Nanobody variants against a MarR-type helix-turn-helix protein

Target, a bacterial HTH MarR-type domain-containing protein: MENPRELFQVLTRRFGLLNKNCCSMDSENISLVQSHILYEIDKGKSPSMQQVADALGMDIRTFSRQIQNLVKRGLVKKTPLPEDRRVYTLSLTAEGKSVAAAIDQEINRYLDEIFSHMSEFEKETVIRSIKLLNECMAKSSVCCKPLF

Starting nanobody: QVQLQESGGGLVQPGSSLRLSCAASGFPFSFRNMHWVRQAPGKGPEWVSIISPSGRKTNYATSVKGRFSISRDNPSKTLYLQMNSLRPEDSAVYYCARGRLFAIRRSPGLRGIDYRGQGTQVTVSS

Computed backbone of the complex, before any changes:
Amino acid sequence: MENPRELFQVLTRRFGLLNKNCCSMDSENISLVQSHILYEIDKGKSPSMQQVADALGMDIRTFSRQIQNLVKRGLVKKTPLPEDRRVYTLSLTAEGKSVAAAIDQEINRYLDEIFSHMSEFEKETVIRSIKLLNECMAKSSVCCKPLF
Amino acid sequence: QVQLQESGGGLVQPGSSLRLSCAASGFPFSFRNMHWVRQAPGKGPEWVSIISPSGRKTNYATSVKGRFSISRDNPSKTLYLQMNSLRPEDSAVYYCARGRLFAIRRSPGLRGIDYRGQGTQVTVSS
Repeated sequence: MENPRELFQVLTRRFGLLNKNCCSMDSENISLVQSHILYEIDKGKSPSMQQVADALGMDIRTFSRQIQNLVKRGLVKKTPLPEDRRVYTLSLTAEGKSVAAAIDQEINRYLDEIFSHMSEFEKETVIRSIKLLNECMAKSSVCCKPLF
Repeated sequence: QVQLQESGGGLVQPGSSLRLSCAASGFPFSFRNMHWVRQAPGKGPEWVSIISPSGRKTNYATSVKGRFSISRDNPSKTLYLQMNSLRPEDSAVYYCARGRLFAIRRSPGLRGIDYRGQGTQVTVSS
């Protein structure tokens, strides 16, 4: 092994370096943050802006700026709640659903490539371990920033 | 379903110009980097050019820089390649290709492509 700190340091570096260098060709591509936003909106049943911001651990002002960008690009629709027009719910447009599906496909292709170096047992072990880690991190009082 | 349909190829003389077109459907065209790739008989694919989703940023292989110009029209979902001063070594099947929408890491050239069309033949011969 078996130094857990060193293992997490290597893992963080691999994700951090990959994320830092993504989209270097064009700043108009969907960012990692935006991909998480589209996923959470699609997963939810017309979630409120606050519900999605909370799920992602984002400050509401920063989140609102991201939503305005996604609305301008025709991917997200803001709808005032009938009983309280100060509250907005979020949904994906037809184009937004198409983009979210394309992102999902790209992420799964990347994961499949990584998993191709594993046996089925090893893959199951990794997935189960990540699931456990995520559950434990969610219970921890240590502040975690899922969006970096 | 994703489709990329190239057109505009043909047989031309050295020094001539051609304009290739690519009609895209089945995906959010305006959000994708788009590429041109070519493949001569018996050779591996060669990356030619890339254009950003907005069309404001472009890059070219050194072999075609200054002679070829990539452009796009997002309303009509069409990609173009203007090829000037054509040479015999430019003879190939030219493919329109879609760039990866979301990259975990930088994927330049051919590695940045997740779909290509059927191609259009360009033959430069005297």

The target site includes a loop stretch around Glu28 and Ile30, a patch around Arg73, and a helix face running from Glu95 to Tyr110. Both chains are numbered sequentially, without an antibody numbering scheme. All structures and binding outcomes here come from computation, not measurement. Each design is compared with the parent sequence, meaning the best one so far.

1. Q: What does Pro28Asn/Leu101Gly, in CDR1 and CDR3, do to the starting nanobody? A: The design is inferior by the score, so the parent sequence stays. Neither version can be placed reliably on the target, leaving no contacts to explain the result.

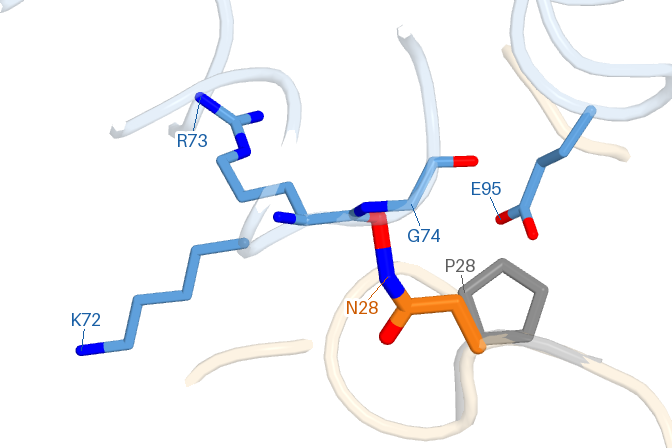
Pro28Asn near target Arg73 and Glu95, with the old binder overlaid on the new pose, the old side chain gray, the new one orange and target residues blue. Each close-up shows one of several predicted models, with close polar atoms joined by dashes; a bond that most other predictions lack is treated as absent in the text.

2. Q: How does Ser30Arg in CDR1 fare? A: This design is expected to be a stronger binder, and the change is kept. With serine there is no dependable pose. Arg30 lies against target Glu95, forms a salt bridge with it, and hydrogen-bonds to the backbone of target Arg73. Its length and positive charge probably anchor CDR1 at this patch.

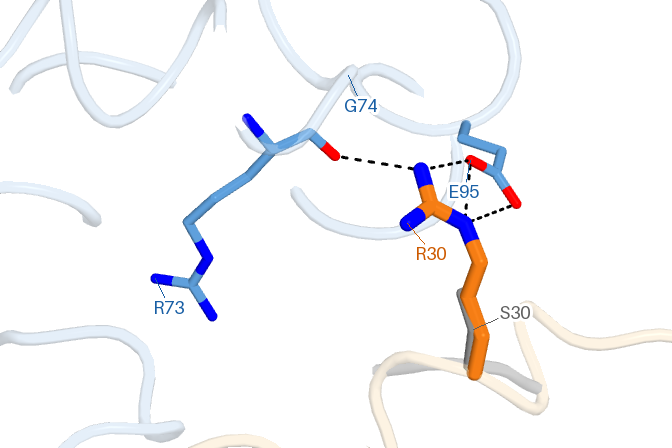
Ser30Arg beside target Arg73, Gly74 and Glu95.

3. Q: What follows from Arg106Ala/Ser107Tyr in CDR3? A: The score is essentially unchanged, and the parent sequence stands. The old residues graze target Asn21 and Cys23, while the new ones graze target Asn19, Cys22 and Tyr110. Exchanging one set of marginal contacts for another seems to matter little.

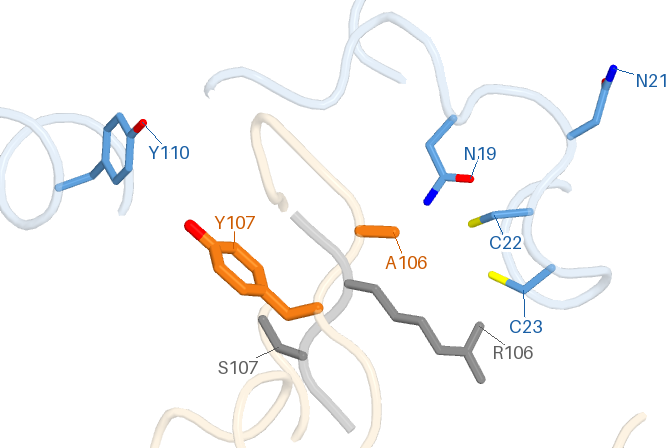
Arg106Ala/Ser107Tyr with target Asn19, Asn21, Cys22, Cys23 and Tyr110.

4. Q: How does Arg30Thr/Pro53Tyr, in CDR1 and CDR2, compare? A: It is expected to be a weaker binder and is set aside. In the parent sequence, Arg30 pairs with target Glu95 and Pro53 rests on target Glu28; now the pose is uncertain. Short, neutral threonine cannot make the salt bridge, though the bulky tyrosine may also contribute.

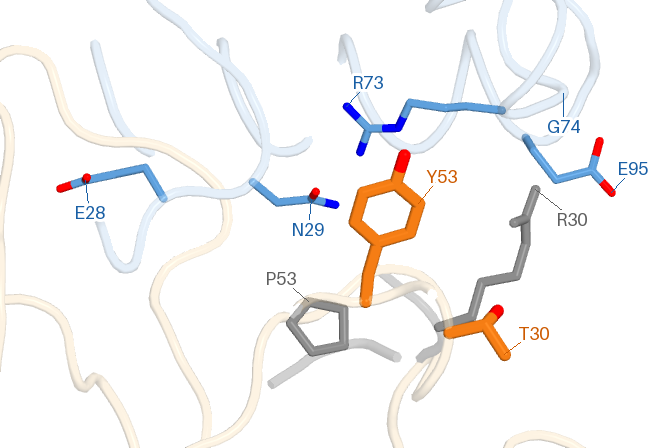
Arg30Thr/Pro53Tyr with target Glu28, Asn29, Arg73 and Glu95.

5. Q: What about Arg30Asp alone? A: By the score it is inferior, so Arg30 stays. The defined pose, with its links to target Arg73 and Glu95, is lost. Aspartate is shorter and would probably repel the glutamate, which supports a preference for a long, positive side chain here.

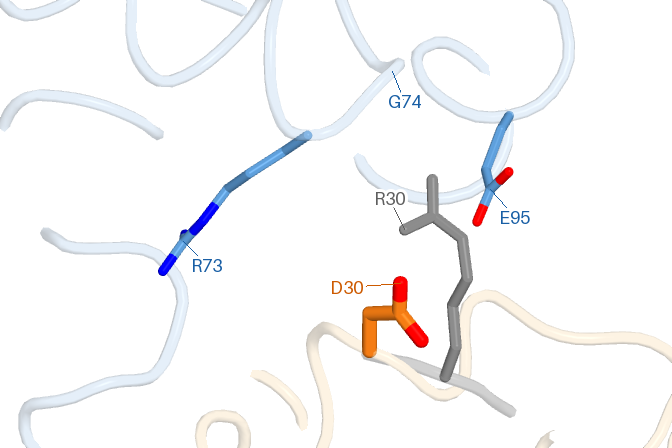
Arg30Asp beside target Arg73, Gly74 and Glu95.

6. Q: What is the effect of Asn33Gly/Phe102Leu, in CDR1 and CDR3? A: The design is superior by the score and becomes the parent sequence. Gly33 gives up faint contacts with target Cys23 through Met25. Leu102 trades target Leu32 for Ile30, while keeping target Ile103 and Ile107 and its own backbone hydrogen bond to target Glu106. Binder Leu101 gains a backbone-to-backbone hydrogen bond with target Ile30. The smaller hydrophobe may let CDR3 settle better, but either change could be responsible.

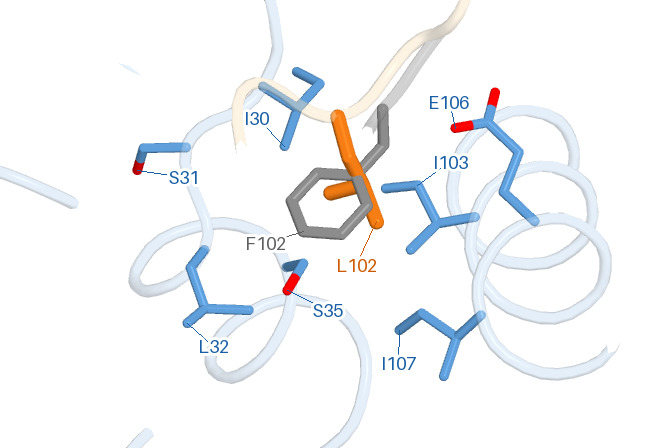
Phe102Leu among target Ile30, Leu32, Ile103, Glu106 and Ile107.

7. Q: Where does Arg100Trp/Arg106Val in CDR3 rank? A: It is expected to be a stronger binder, and both changes carry forward. Arg100 only skims target Asn29 and Glu106, whereas Trp100 lies against that glutamate. Binder position 106 shifts from target Cys23 to Met25 and Asn29. Closer packing at either position could explain the gain.

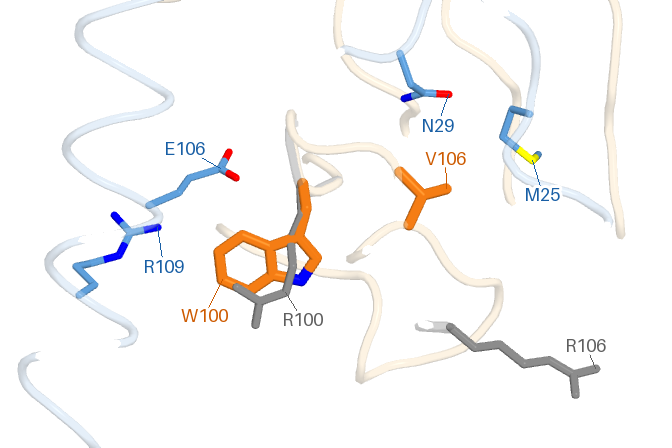
Arg100Trp/Arg106Val with target Met25, Asn29, Glu106 and Arg109, the old binder overlaid on the new pose.

8. Q: What comes of Trp100Tyr/Ala103Gly/Arg105Phe, all in CDR3? A: Superior by the score, this becomes the parent sequence. Tyr100 keeps a ring against target Glu106. Gly103 loses alanine's contact with target Asn29 but retains the backbone bond to target Ile30. Phe105 rests on target Glu106 and Tyr110, which arginine hardly reaches. Elsewhere, binder Leu102 gains target Leu32, and binder Pro28 leaves target Ser98. The new aromatic packing is a plausible cause, though it is not tested alone.

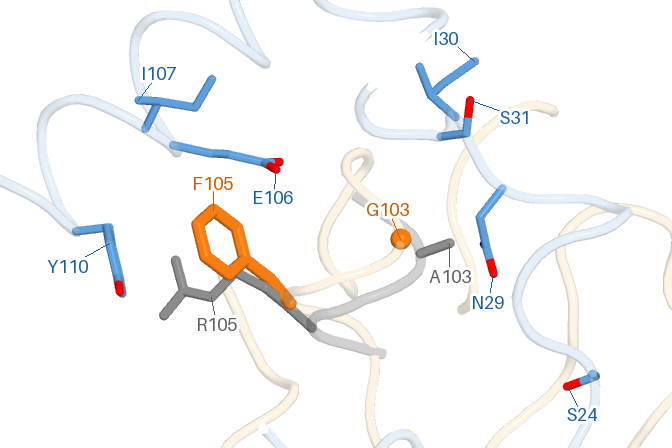
Ala103Gly/Arg105Phe with target Asn29, Ile30, Glu106 and Tyr110.

9. Q: How does Pro28Thr/Tyr100Gly/Ser107Thr, in CDR1 and CDR3, perform? A: A weaker binder is expected, and the changes are dropped. Binder position 28 still meets target Val99, and position 107 has no lasting contact either way. Gly100 scarcely reaches target Glu106, so the missing ring is the likeliest cause, even though binder Leu102 picks up target Ile30.

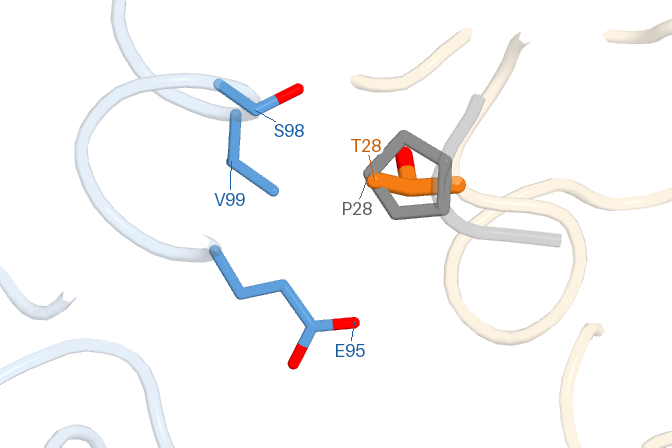
Pro28Thr near target Glu95, Ser98 and Val99.

10. Q: What does Gly55His/Lys57Leu do in CDR2? A: The pair is inferior by the score and is not kept. His55 loses glycine's slight contact with target Glu28. Lys57 lies against target Ser24, while Leu57 merely brushes target Asp26 and Glu28. Removing a positive charge near this acidic loop may hurt, as may losing glycine's flexibility.

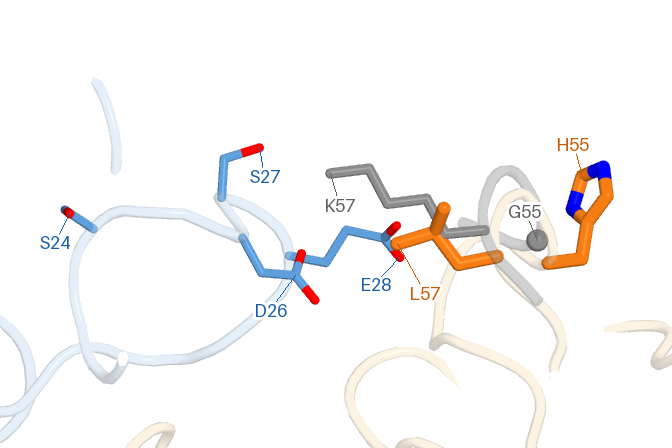
Gly55His/Lys57Leu with target Ser24, Asp26, Ser27 and Glu28.

11. Q: How does Pro53Asn in CDR2 compare? A: It scores about level with the parent sequence, which is retained. Asn53 sits against target Glu28 as proline does and adds hydrogen bonds to it. These may only repay the cost of taking polar groups out of water.

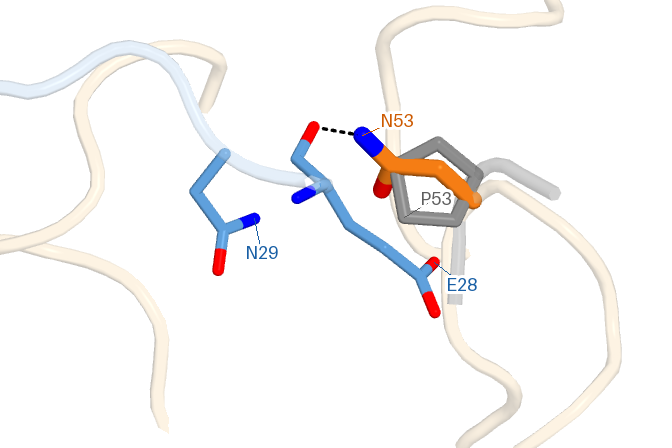
Pro53Asn beside target Glu28 and Asn29.

12. Q: What happens with Ser52Ile/Tyr100Pro, in CDR2 and CDR3? A: The design is expected to be a weaker binder and is discarded. Ile52 replaces a hydrogen bond to target Glu28 with packing against target Met25, Ser27 and Glu28. Binder Pro53 leaves that glutamate, Ser54 loses its backbone bond to it, and Lys57 leaves target Ser24. Pro100 gives up target Glu106, and its backbone bonds to target Asn29. Other new contacts with target Asn29 and Ile30 apparently do not offset these losses.

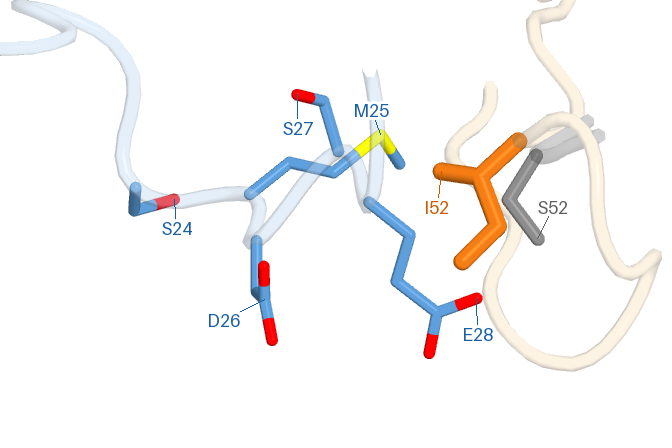
Ser52Ile along target Ser24 through Glu28.

13. Q: Where does Tyr100Arg/Phe105Lys in CDR3 stand? A: It is far inferior by the score, so the parent sequence holds. Arg100 still lies against target Glu106, but Lys105 keeps none of phenylalanine's contact with target Glu106 and Tyr110. Binder Lys57 and Leu102 also lose target Ser24 and Leu32, respectively. Despite the nearby glutamate, positive charge seems a poor substitute for aromatic surface.

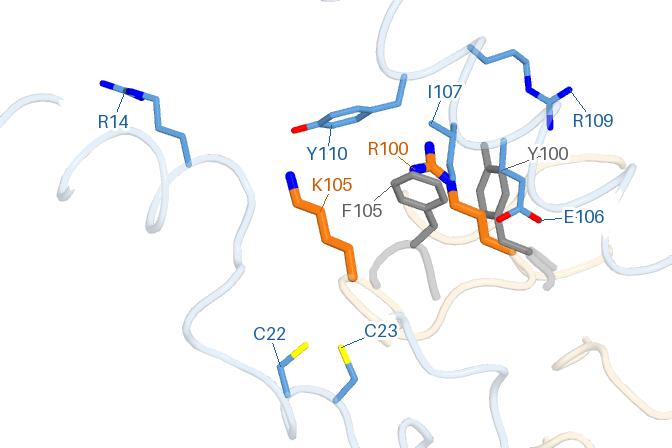
Tyr100Arg/Phe105Lys with target Glu106, Ile107, Arg109 and Tyr110.

14. Q: What is the result of Phe31Tyr/Ser54Tyr, in CDR1 and CDR2? A: Predicted binding is about the same, and neither change is adopted. Tyr31 stays against target Leu75, Glu95 and Val99, adding hydrogen bonds to Glu95 and the Arg73 backbone. Tyr54 swaps serine's side-chain bond to target Glu28 for packing there and a bond to target Arg73. Binder Arg56 and Ile104 gain packing too, so the contacts do not explain the tie.

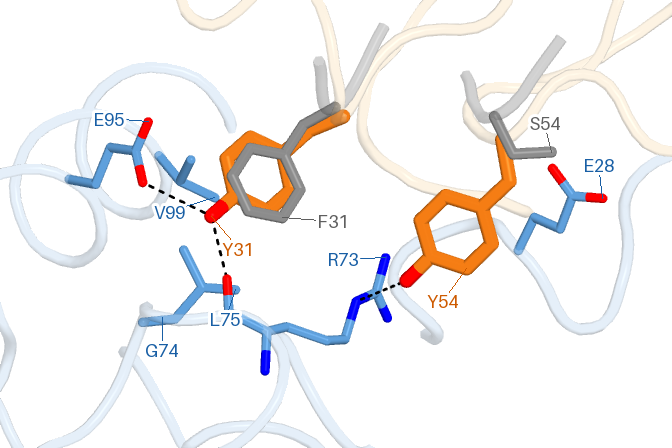
Phe31Tyr/Ser54Tyr with target Glu28, Arg73, Leu75, Glu95 and Val99.

15. Q: How does Gly103Pro/Ile104Phe/Phe105Leu in CDR3 fare? A: It is expected to be a much weaker binder and is not kept. Pro103 meets target Asn29, but both it and binder Leu101 lose the backbone bonds to target Ile30. Phe104 takes over target Leu32 from Leu102, and Leu105 holds target Tyr110 while trading Glu106 for Ile107. Proline lacks an amide hydrogen and restricts the backbone, so it may break the pairing, although the other changes could share the blame.

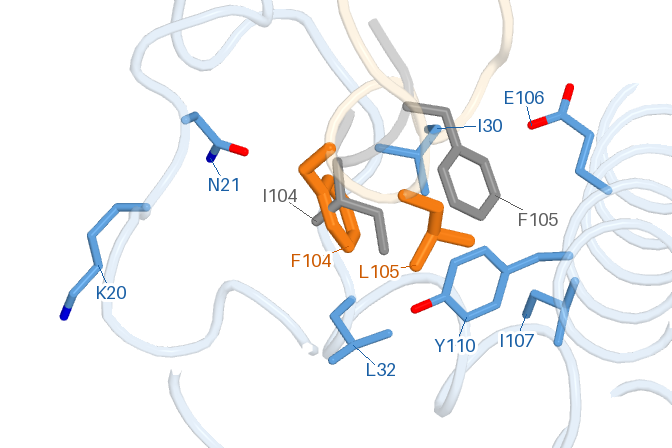
Ile104Phe/Phe105Leu with target Leu32, Glu106, Ile107 and Tyr110.

The best overall is design 8, far superior to the start by the score: QVQLQESGGGLVQPGSSLRLSCAASGFPFRFRGMHWVRQAPGKGPEWVSIISPSGRKTNYATSVKGRFSISRDNPSKTLYLQMNSLRPEDSAVYYCARGYLLGIFVSPGLRGIDYRGQGTQVTVSS

It carries Ser30Arg/Asn33Gly/Arg100Tyr/Phe102Leu/Ala103Gly/Arg105Phe/Arg106Val, and its interface is predicted with moderate confidence.

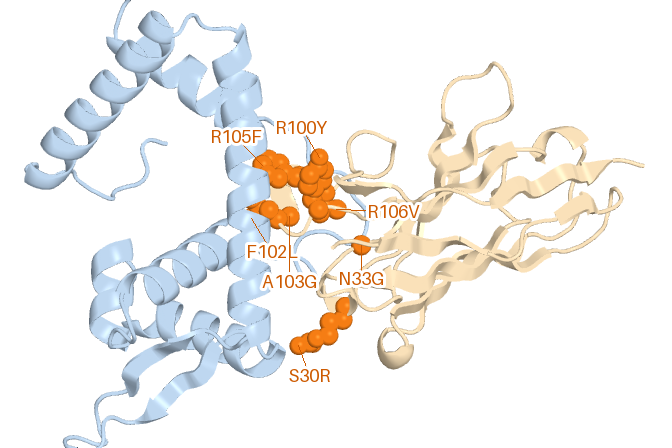
The final complex, with the target pale blue, the binder pale orange and side chains that differ from the start as orange spheres.

In CDR1, the predictions favor a long, positive side chain at position 30, facing target Glu95. This is the clearest preference, because single changes isolate it. Beside it, a ring at position 31 covers target Leu75 and Val99. In CDR2, they favor hydrogen-bond donors and positive charge along the target loop, with Ser52, Ser54 and Arg56 engaging target Glu28, and Lys57 against target Ser24.

In CDR3, where the evidence comes from combined changes, they favor aromatics at 100 and 105 against target Glu106 and Tyr110, leucines at 101 and 102 on the hydrophobic surface around target Ile103, and a glycine at 103 whose backbone pairs with target Ile30. Salt bridges from binder Arg32 to target Glu106 and from binder Asp114 to target Arg109 complete the interface. The predictions argue against an acid at binder position 30 and, less directly, against glycine or proline at 100, proline at 103, positive charge at 105, and aliphatic replacements at 52 or 57. Extra hydrogen bonds alone do not guarantee a predicted gain.